Student: The target is an HMA domain-containing protein from unclassified Elusimicrobiota, possibly just one domain of it.

Target sequence: MRITLKIKGMRCLGCKAGVENAIKLLDGVVSAEADLGTAGLKTEFDERKTSVEKIKQAVAEAGFKVE

The starting design is an 84-residue minibinder: SREIEEAIGFIEHRLEEIEDDEEKARRIARASARMIEQQLRRERRARRVVRRAKRLLREAVKDPRKVRRALREIIRELRRVLNQ

Backbone model:
């Protein structure tokens, strides 16, 4: 499954790395790519292993807010 | 090192977000520890700093008043590694 989420508070390269790292730690995540210009996070994942809700939680635990 | 620079940037922005809210400071300490460990997992030059950062942030989770000081120390140590 592929989705795009909007992320508040992602204002620097370290912030981008932090969000991507948090999501890549989840089992079932194939890719995570954040874009500072759009504040967007594109992620591909196996919905049998994880979910949009778990991805949103990982973003929140990294210190950012999903819109 | 790009990885070290990114870790510093993350921590600096988290440090700006700390207010007089102990639960928020605790969350920032946990997020910083996870980020540092993952970001710098292959950075041999930073290995000692990563171990120290984990210890400092573990203590700061127990006493959130220490979070600001812990983060400042970690930034200082990472900058020293960059200047080598």
């Amino acid at each position: 499954m592929r989705i795009t989420l909007k992320i508040k508070g992602m204002r620097c390269l370290g912030c981008k790395a932090g969000v991507e790292n948090a999501i890549k730690l989840l089992d079932g995540v194939v890719s995570a790519e954040a874009d500072l210009g759009t504040a967007g996070l594109k992620t591909e994942f196996d919905e049998r292993k994880t979910s949009v809700e778990k991805i949103k939680q990982a973003v929140a635990e990294a210190g950012f807010k999903v819109e | 090192s790009r990885e070290i620079e990114e870790a510093i940037g993350f921590i600096e922005h988290r440090l700006e977000e700390i207010e007089d809210d102990e639960e928020k400071a605790r969350r920032i300490a946990r997020a910083s520890a996870r980020m540092i460990e993952q970001q710098l997992r292959r950075e041999r030059r930073a290995r000692r700093v990563v171990r120290r950062a984990k210890r400092l942030l573990r203590e700061a989770v127990k006493d959130p008043r220490k979070v600001r000081r812990a983060l400042r120390e970690i930034i200082r140590e990472l900058r020293r590694v960059l200047n080598q």

Where does it sit?

Tutor: Its first two helices cover the target's surface around Cys12, Gly14 and Cys15, and the neighbouring stretch from Glu61 to Phe64. Every structure and effect on binding here is computed rather than measured, reflecting how a prediction model judges the interface.

Student: What happens with binder Glu6 to Asp, Ala31 to Gly and Arg34 to Glu?

Tutor: That is predicted to be very harmful. Originally, Glu6 lies against target Leu13, Gly14 and Ala17, Ala31 meets target Ala62, and Arg34 hydrogen-bonds to target Glu61's backbone. The variant cannot be placed reliably. Glycine may loosen the helix, and glutamate may repel Glu61.

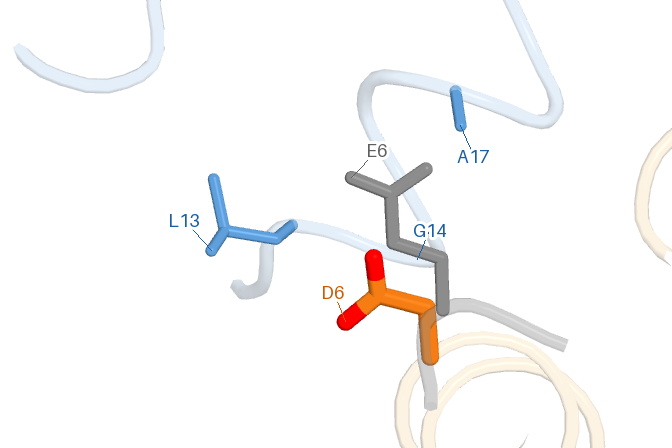
Binder Glu6 to Asp is shown with the old side chain gray, the new one orange, and target Leu13, Gly14 and Ala17 blue. The close-ups each come from a single predicted structure, whose polar contacts are dashed; the text counts only contacts that most of the models share.

Student: And Phe10 to Asn with Ala31 to Ser?

Tutor: The predicted effect is strongly negative. Phe10 covers target Gly14, Gly18 and Phe64, while Ala31 rests on target Ala62; afterwards no dependable arrangement emerges. Glycines leave a shallow surface that plausibly suits a broad ring better than a small polar amide.

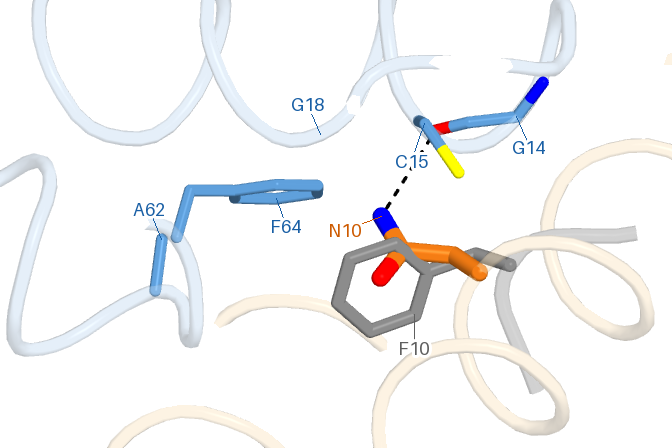
Binder Phe10 to Asn appears beside target Gly14, Gly18 and Phe64.

Student: What about Glu6 to Asp, Arg14 to Lys and Met35 to Ile?

Tutor: These are predicted to be harmful. In the starting design, Glu6 sits by target Leu13, Arg14 on target Phe64 and Met35 on target Gly18. The new contacts are uncertain. Every charge is preserved, so side-chain reach or shape probably matters.

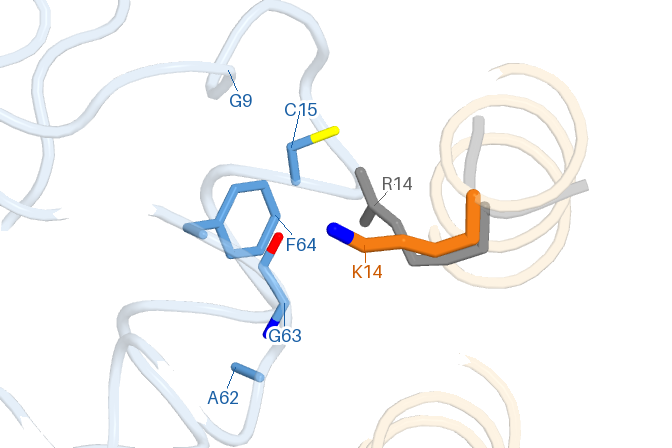
Binder Arg14 to Lys is drawn with target Gly9, Gly63 and Phe64.

Student: How do Glu6 to Asn, His13 to Ser and Asp63 to Glu fare?

Tutor: They are predicted to be helpful, and this variant becomes the current lead. Asn6 keeps target Gly14 and Ala17 but leaves Leu13. Ser13 only grazes target Cys12 and Cys15, where histidine rested, and binder position 63 stays off the interface. Smaller side chains may ease the fit, though no edit is isolated.

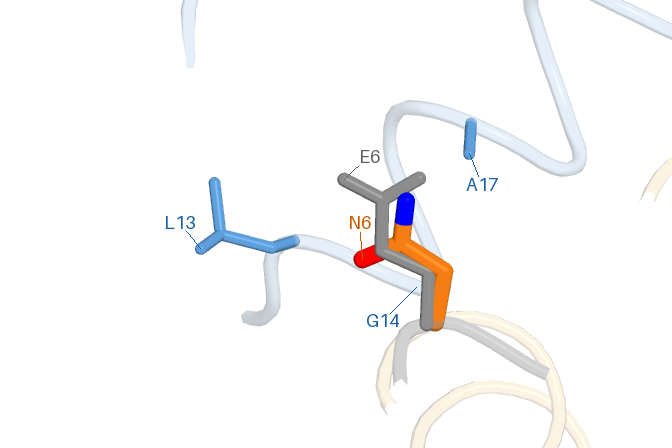
Binder Glu6 to Asn is shown by target Leu13, Gly14 and Ala17.

Student: Building on that, what about Ala7 to Val and Lys24 to Leu?

Tutor: The predicted effect is positive, so both join the current lead. Neither position had a lasting target contact, and now Leu24 merely brushes target Gly63. Elsewhere, binder Arg14 gains a hydrogen bond to target Gly9's backbone, and binder Arg27 meets target Ala60 and forms a salt bridge with Glu61. Some contacts with target Ala17, Gly18 and Asn21 disappear, suggesting the helices settle differently.

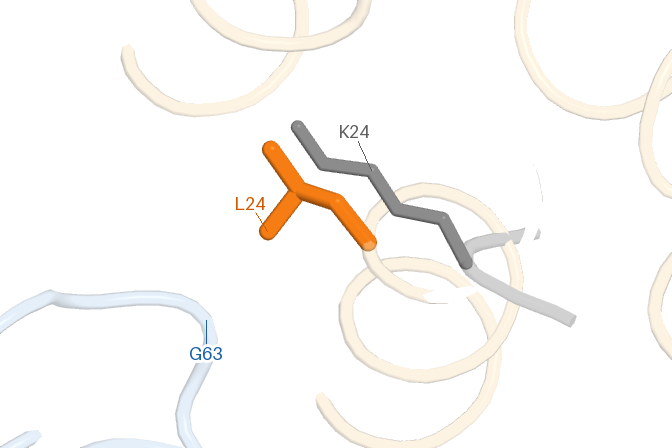
Binder Lys24 to Leu appears near target Gly63.

Student: Suppose we take Arg30 to Tyr and Gln38 to Ser?

Tutor: That pair is predicted to be very harmful. Tyr30 loses arginine's salt bridge to target Glu61, although Ser38 hydrogen-bonds to target Asn21, which glutamine only skimmed. Binder Arg14 also lets go of target Gly9, and binder Arg27 of target Ala60, so the cost may lie beyond the edited positions.

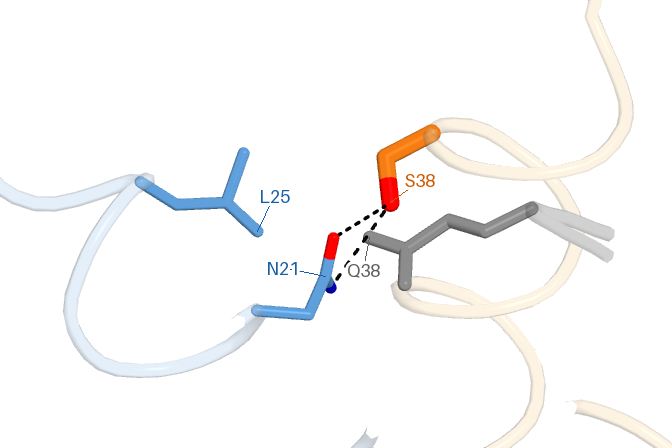
Binder Gln38 to Ser is drawn with target Asn21 and Leu25.

Student: And Arg14 to Met with Arg27 to Phe?

Tutor: Here the predicted effect is strongly negative. Arg14 bonds to the backbone of target Gly9 and Gly63, and Arg27 pairs with target Glu61. The variant has no trustworthy placement. Methionine's side chain cannot donate those hydrogen bonds, which is one plausible cause.

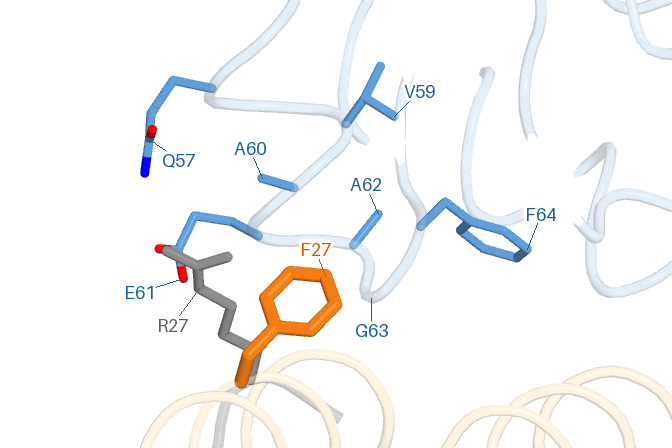
Binder Arg27 to Phe, laid onto the earlier pose, is shown near target Ala60 and Glu61.

Student: What do Leu24 to Lys and Ile28 to Val do?

Tutor: They are predicted to be highly harmful. Both positions lose their light touch on target Gly63, and the contacts of binder Arg14 with target Gly9 and binder Arg27 with target Ala60 go too. Leucine and isoleucine may help position the helices despite making little contact themselves.

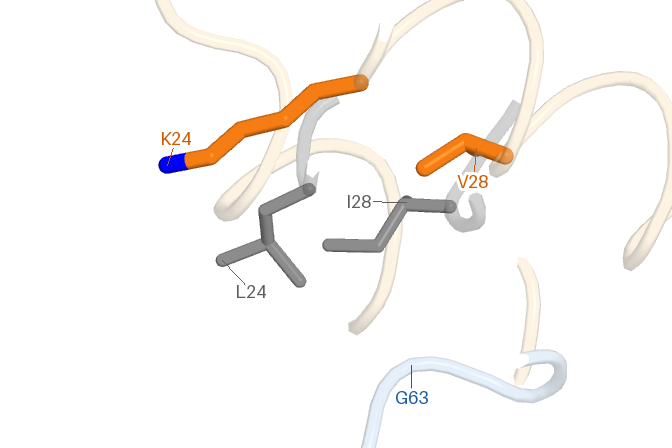
Binder Leu24 to Lys and Ile28 to Val appear with target Gly63.

Student: What about Ile11 to Leu and Ile36 to Val?

Tutor: This variant is predicted to be helpful and becomes the current lead. Neither position holds the target, before or after. Yet binder Ser13 now hydrogen-bonds to target Gly9's backbone, while binder Glu16 and Glu17 form salt bridges with target Arg11 and Lys8, respectively. Repacking within the binder may present its first helix better.

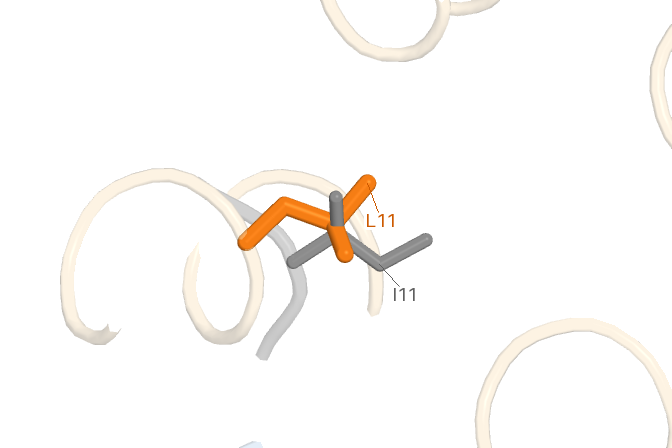
Binder Ile11 to Leu is shown with no target residue close enough to draw.

Student: From there, Ser13 to Glu and Ala31 to Ser?

Tutor: The predicted effect is negative. Glu13 trades the bond to target Gly9 for a salt bridge with target Arg11 and contact with Cys12 and Cys15. Ser31 stays on target Ala62 and adds a backbone hydrogen bond. Burying polar groups may cost more than these new contacts repay.

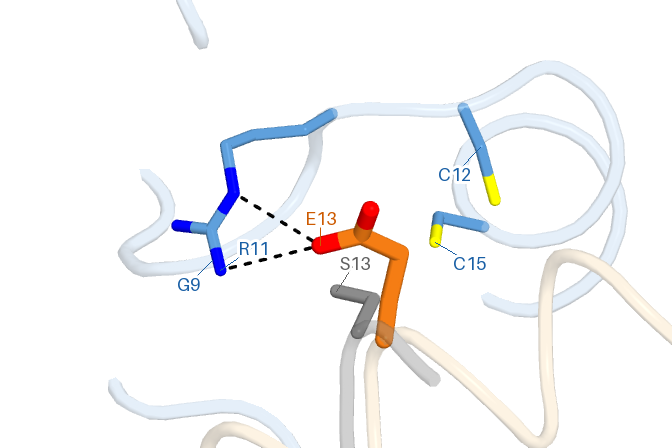
Binder Ser13 to Glu is drawn with target Gly9, Arg11, Cys12 and Cys15.

Student: How about Glu17 to Leu with Arg69 to Lys?

Tutor: Together they are predicted to be very harmful. Leu17 lies against target Lys8 and Gly9 without glutamate's salt bridge, and binder position 69 remains off the interface. Binder Phe10 slips from target Gly14 to Cys15, hinting at a disturbed fit along the helix.

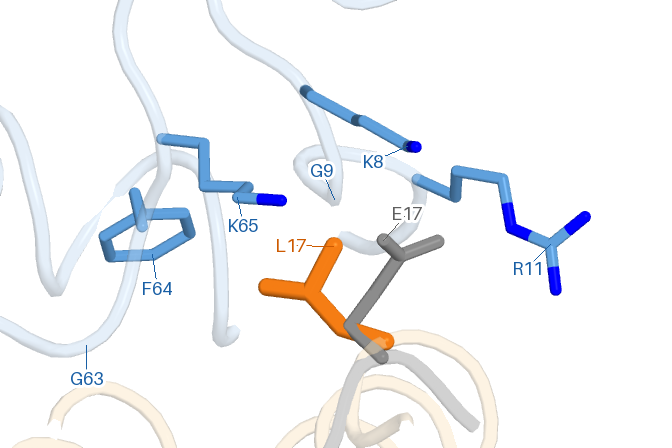
Binder Glu17 to Leu appears beside target Lys8 and Gly9.

Student: And Glu17 to Ile with Glu19 to Asp?

Tutor: The predicted effect is again strongly negative. Ile17 touches target Lys8, Phe64 and Lys65 but cannot pair charges, while Asp19 turns a faint contact with target Lys65 into a salt bridge. Binder Phe10 again leaves target Gly14. A bulky hydrophobic residue at binder position 17 may pull the helix out of place.

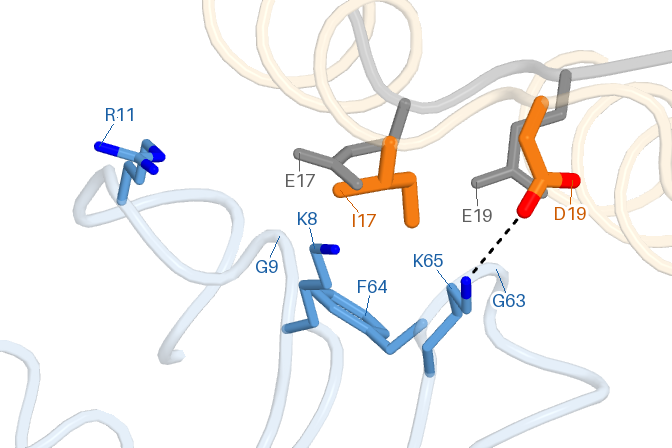
Binder Glu17 to Ile and Glu19 to Asp are shown with target Lys8, Phe64 and Lys65.

Student: What follows from Glu19 to Met and Met35 to Ile?

Tutor: They are predicted to be highly harmful. Met19 loses glutamate's glancing contact with target Lys8 and Lys65, and Ile35, like methionine, only grazes target Gly18. The salt bridge from binder Glu17 to target Lys8 also goes. These modest changes do not readily explain so large an effect.

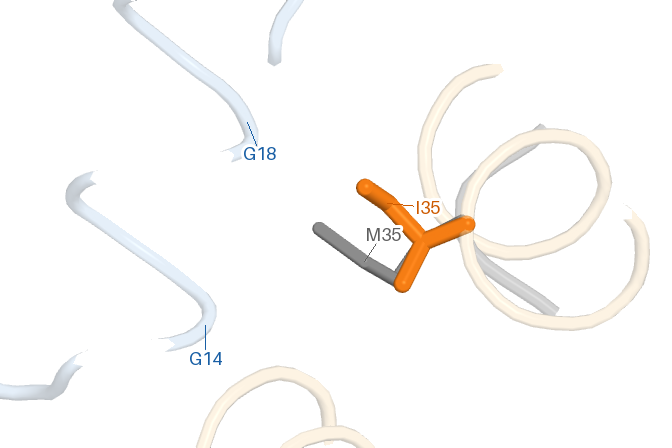
Binder Met35 to Ile is drawn near target Gly14 and Gly18.

Student: What about Arg14 to Tyr and Ile28 to Phe?

Tutor: A strongly negative effect is predicted. In the current lead both residues meet target Gly63, and Arg14 also reaches target Gly9 and Phe64. Where the variant sits is unclear. The rings may crowd this stretch of backbone, and tyrosine cannot reproduce arginine's spread of hydrogen bonds.

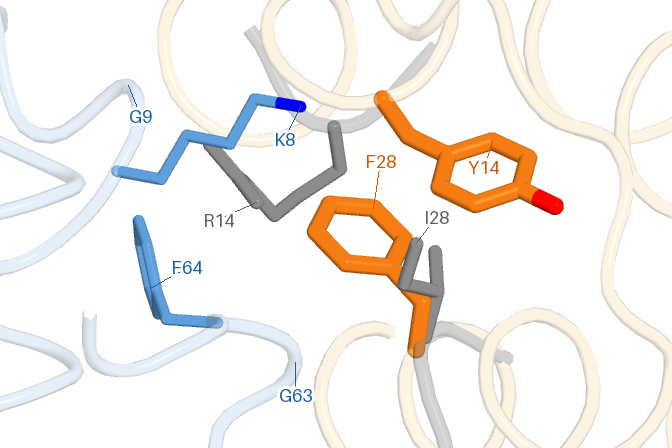
Binder Arg14 to Tyr and Ile28 to Phe, laid onto the earlier pose, appear with target Gly9, Gly63 and Phe64.

Student: And Phe10 to Leu with Arg14 to Met?

Tutor: That is predicted to be very harmful too. Both original residues lean on target Phe64, and no reliable complex emerges without them. Hydrophobic character alone seems a poor substitute for the ring over target Gly14, arginine's bonds to the target backbone, or both.

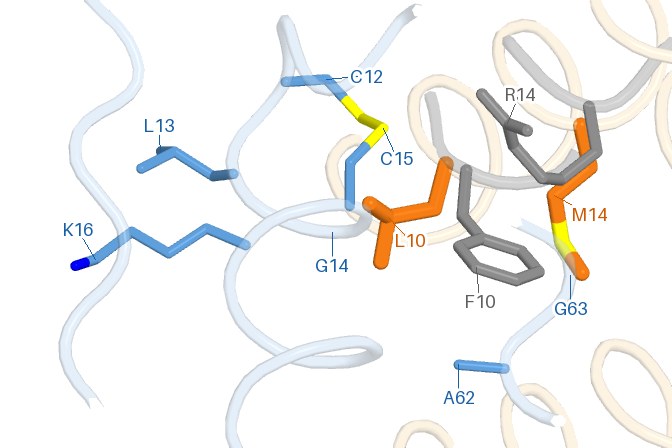
Binder Phe10 to Leu and Arg14 to Met, laid onto the earlier pose, are shown by target Gly14, Cys15 and Gly63.

Student: How do Glu17 to Ala and Arg27 to Ala fare?

Tutor: They are predicted to be harmless, about level with the current lead, which stays unchanged. Ala17 leaves target Lys8, and Ala27 only skims target Ala60 and Glu61. Both positions lose their salt bridges, as do binder Glu16 and Arg30. Those charge pairs therefore look dispensable, and their loss alone is unlikely to explain the earlier setbacks.

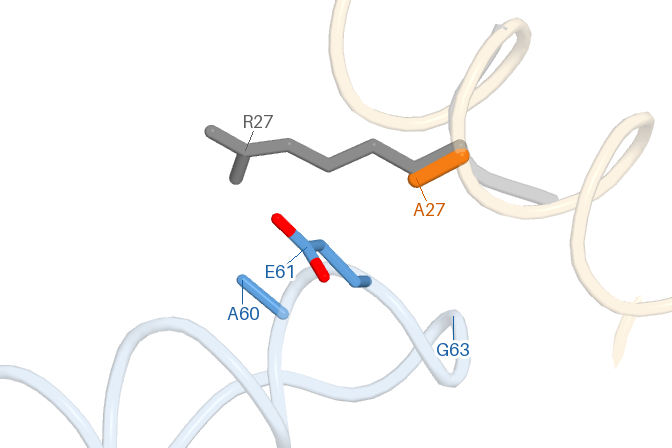
Binder Arg27 to Ala is drawn with target Ala60, Glu61 and Gly63.

Student: What about Asp21 to Asn, Leu24 to Ile and Ile28 to Arg?

Tutor: The predicted effect is strongly negative. Beforehand, Asp21 and Leu24 brush target Lys65, and Ile28 rests on target Gly63; afterwards the contacts cannot be trusted. A long, charged arginine may fit badly there, especially near Lys65, but the edits cannot be separated.

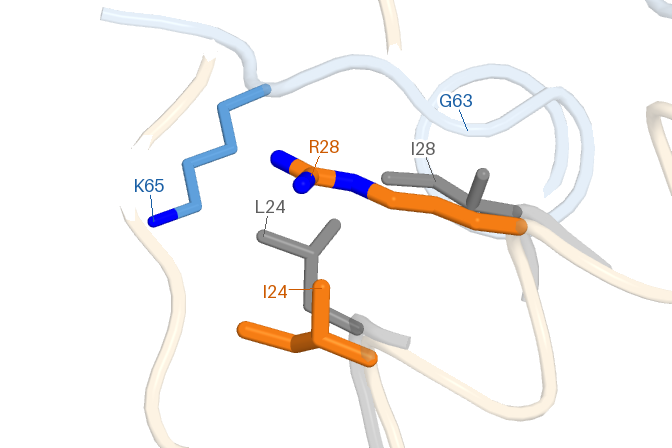
Binder Ile28 to Arg and Leu24 to Ile appear near target Gly63 and Lys65.

Student: And Asn6 to Leu, Ser13 to Gln and Ala31 to Ile?

Tutor: These are predicted to be very harmful. Leu6 adds contact with target Leu13, Ile31 spreads from target Ala62 onto Gly63, and Gln13 loses serine's bond to target Gly9. The binder shifts, and its Arg14 loses target Gly9, Gly63 and Phe64. The larger side chains probably prevent a close approach.

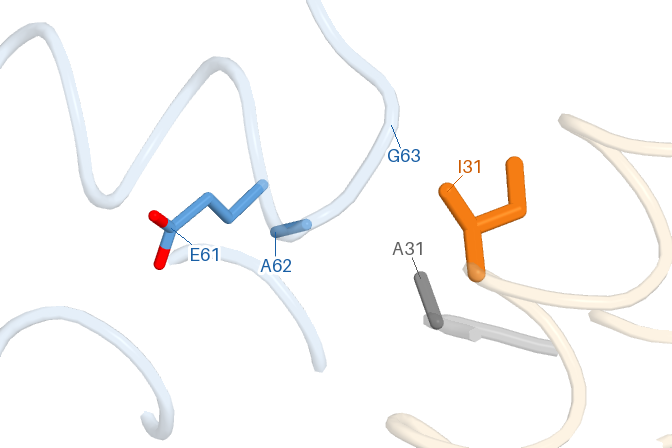
Binder Ala31 to Ile is shown beside target Glu61, Ala62 and Gly63.

Student: Which design comes out best overall?

Tutor: The one carrying Glu6 to Asn, Ala7 to Val, Ile11 to Leu, His13 to Ser, Lys24 to Leu, Ile36 to Val and Asp63 to Glu. Its predicted binding is far better than the starting design's, with a confidently modelled interface.

Final sequence: SREIENVIGFLESRLEEIEDDEELARRIARASARMVEQQLRRERRARRVVRRAKRLLREAVKEPRKVRRALREIIRELRRVLNQ

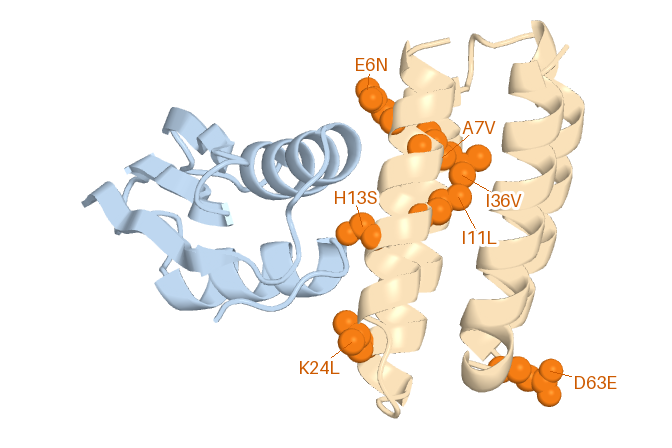
The final complex shows the target in pale blue and the binder in pale orange, with side chains that differ from the start as orange spheres.

Student: So what does this target want from a binder?

Tutor: The predictions favor a close fit against its exposed, glycine-rich backbone, though the edits come in groups, so individual roles are inferred. On the binder's first helix, that means aromatic Phe10 over target Gly14 and Phe64, Arg14 donating hydrogen bonds to target Gly9 and Gly63, and compact polar residues at 6 and 13. On the second, they favor hydrophobic Leu24 and Ile28 near target Gly63, small Ala31 against target Ala62, and Arg34 reaching target Glu61's backbone.

Packing within the binder also appears to count, while the salt bridges to target Lys8, Arg11 and Glu61 seem optional. The predictions argue against replacing binder Phe10 or Arg14, enlarging positions 13, 28 or 31, and putting a bulky hydrophobic side chain at 17.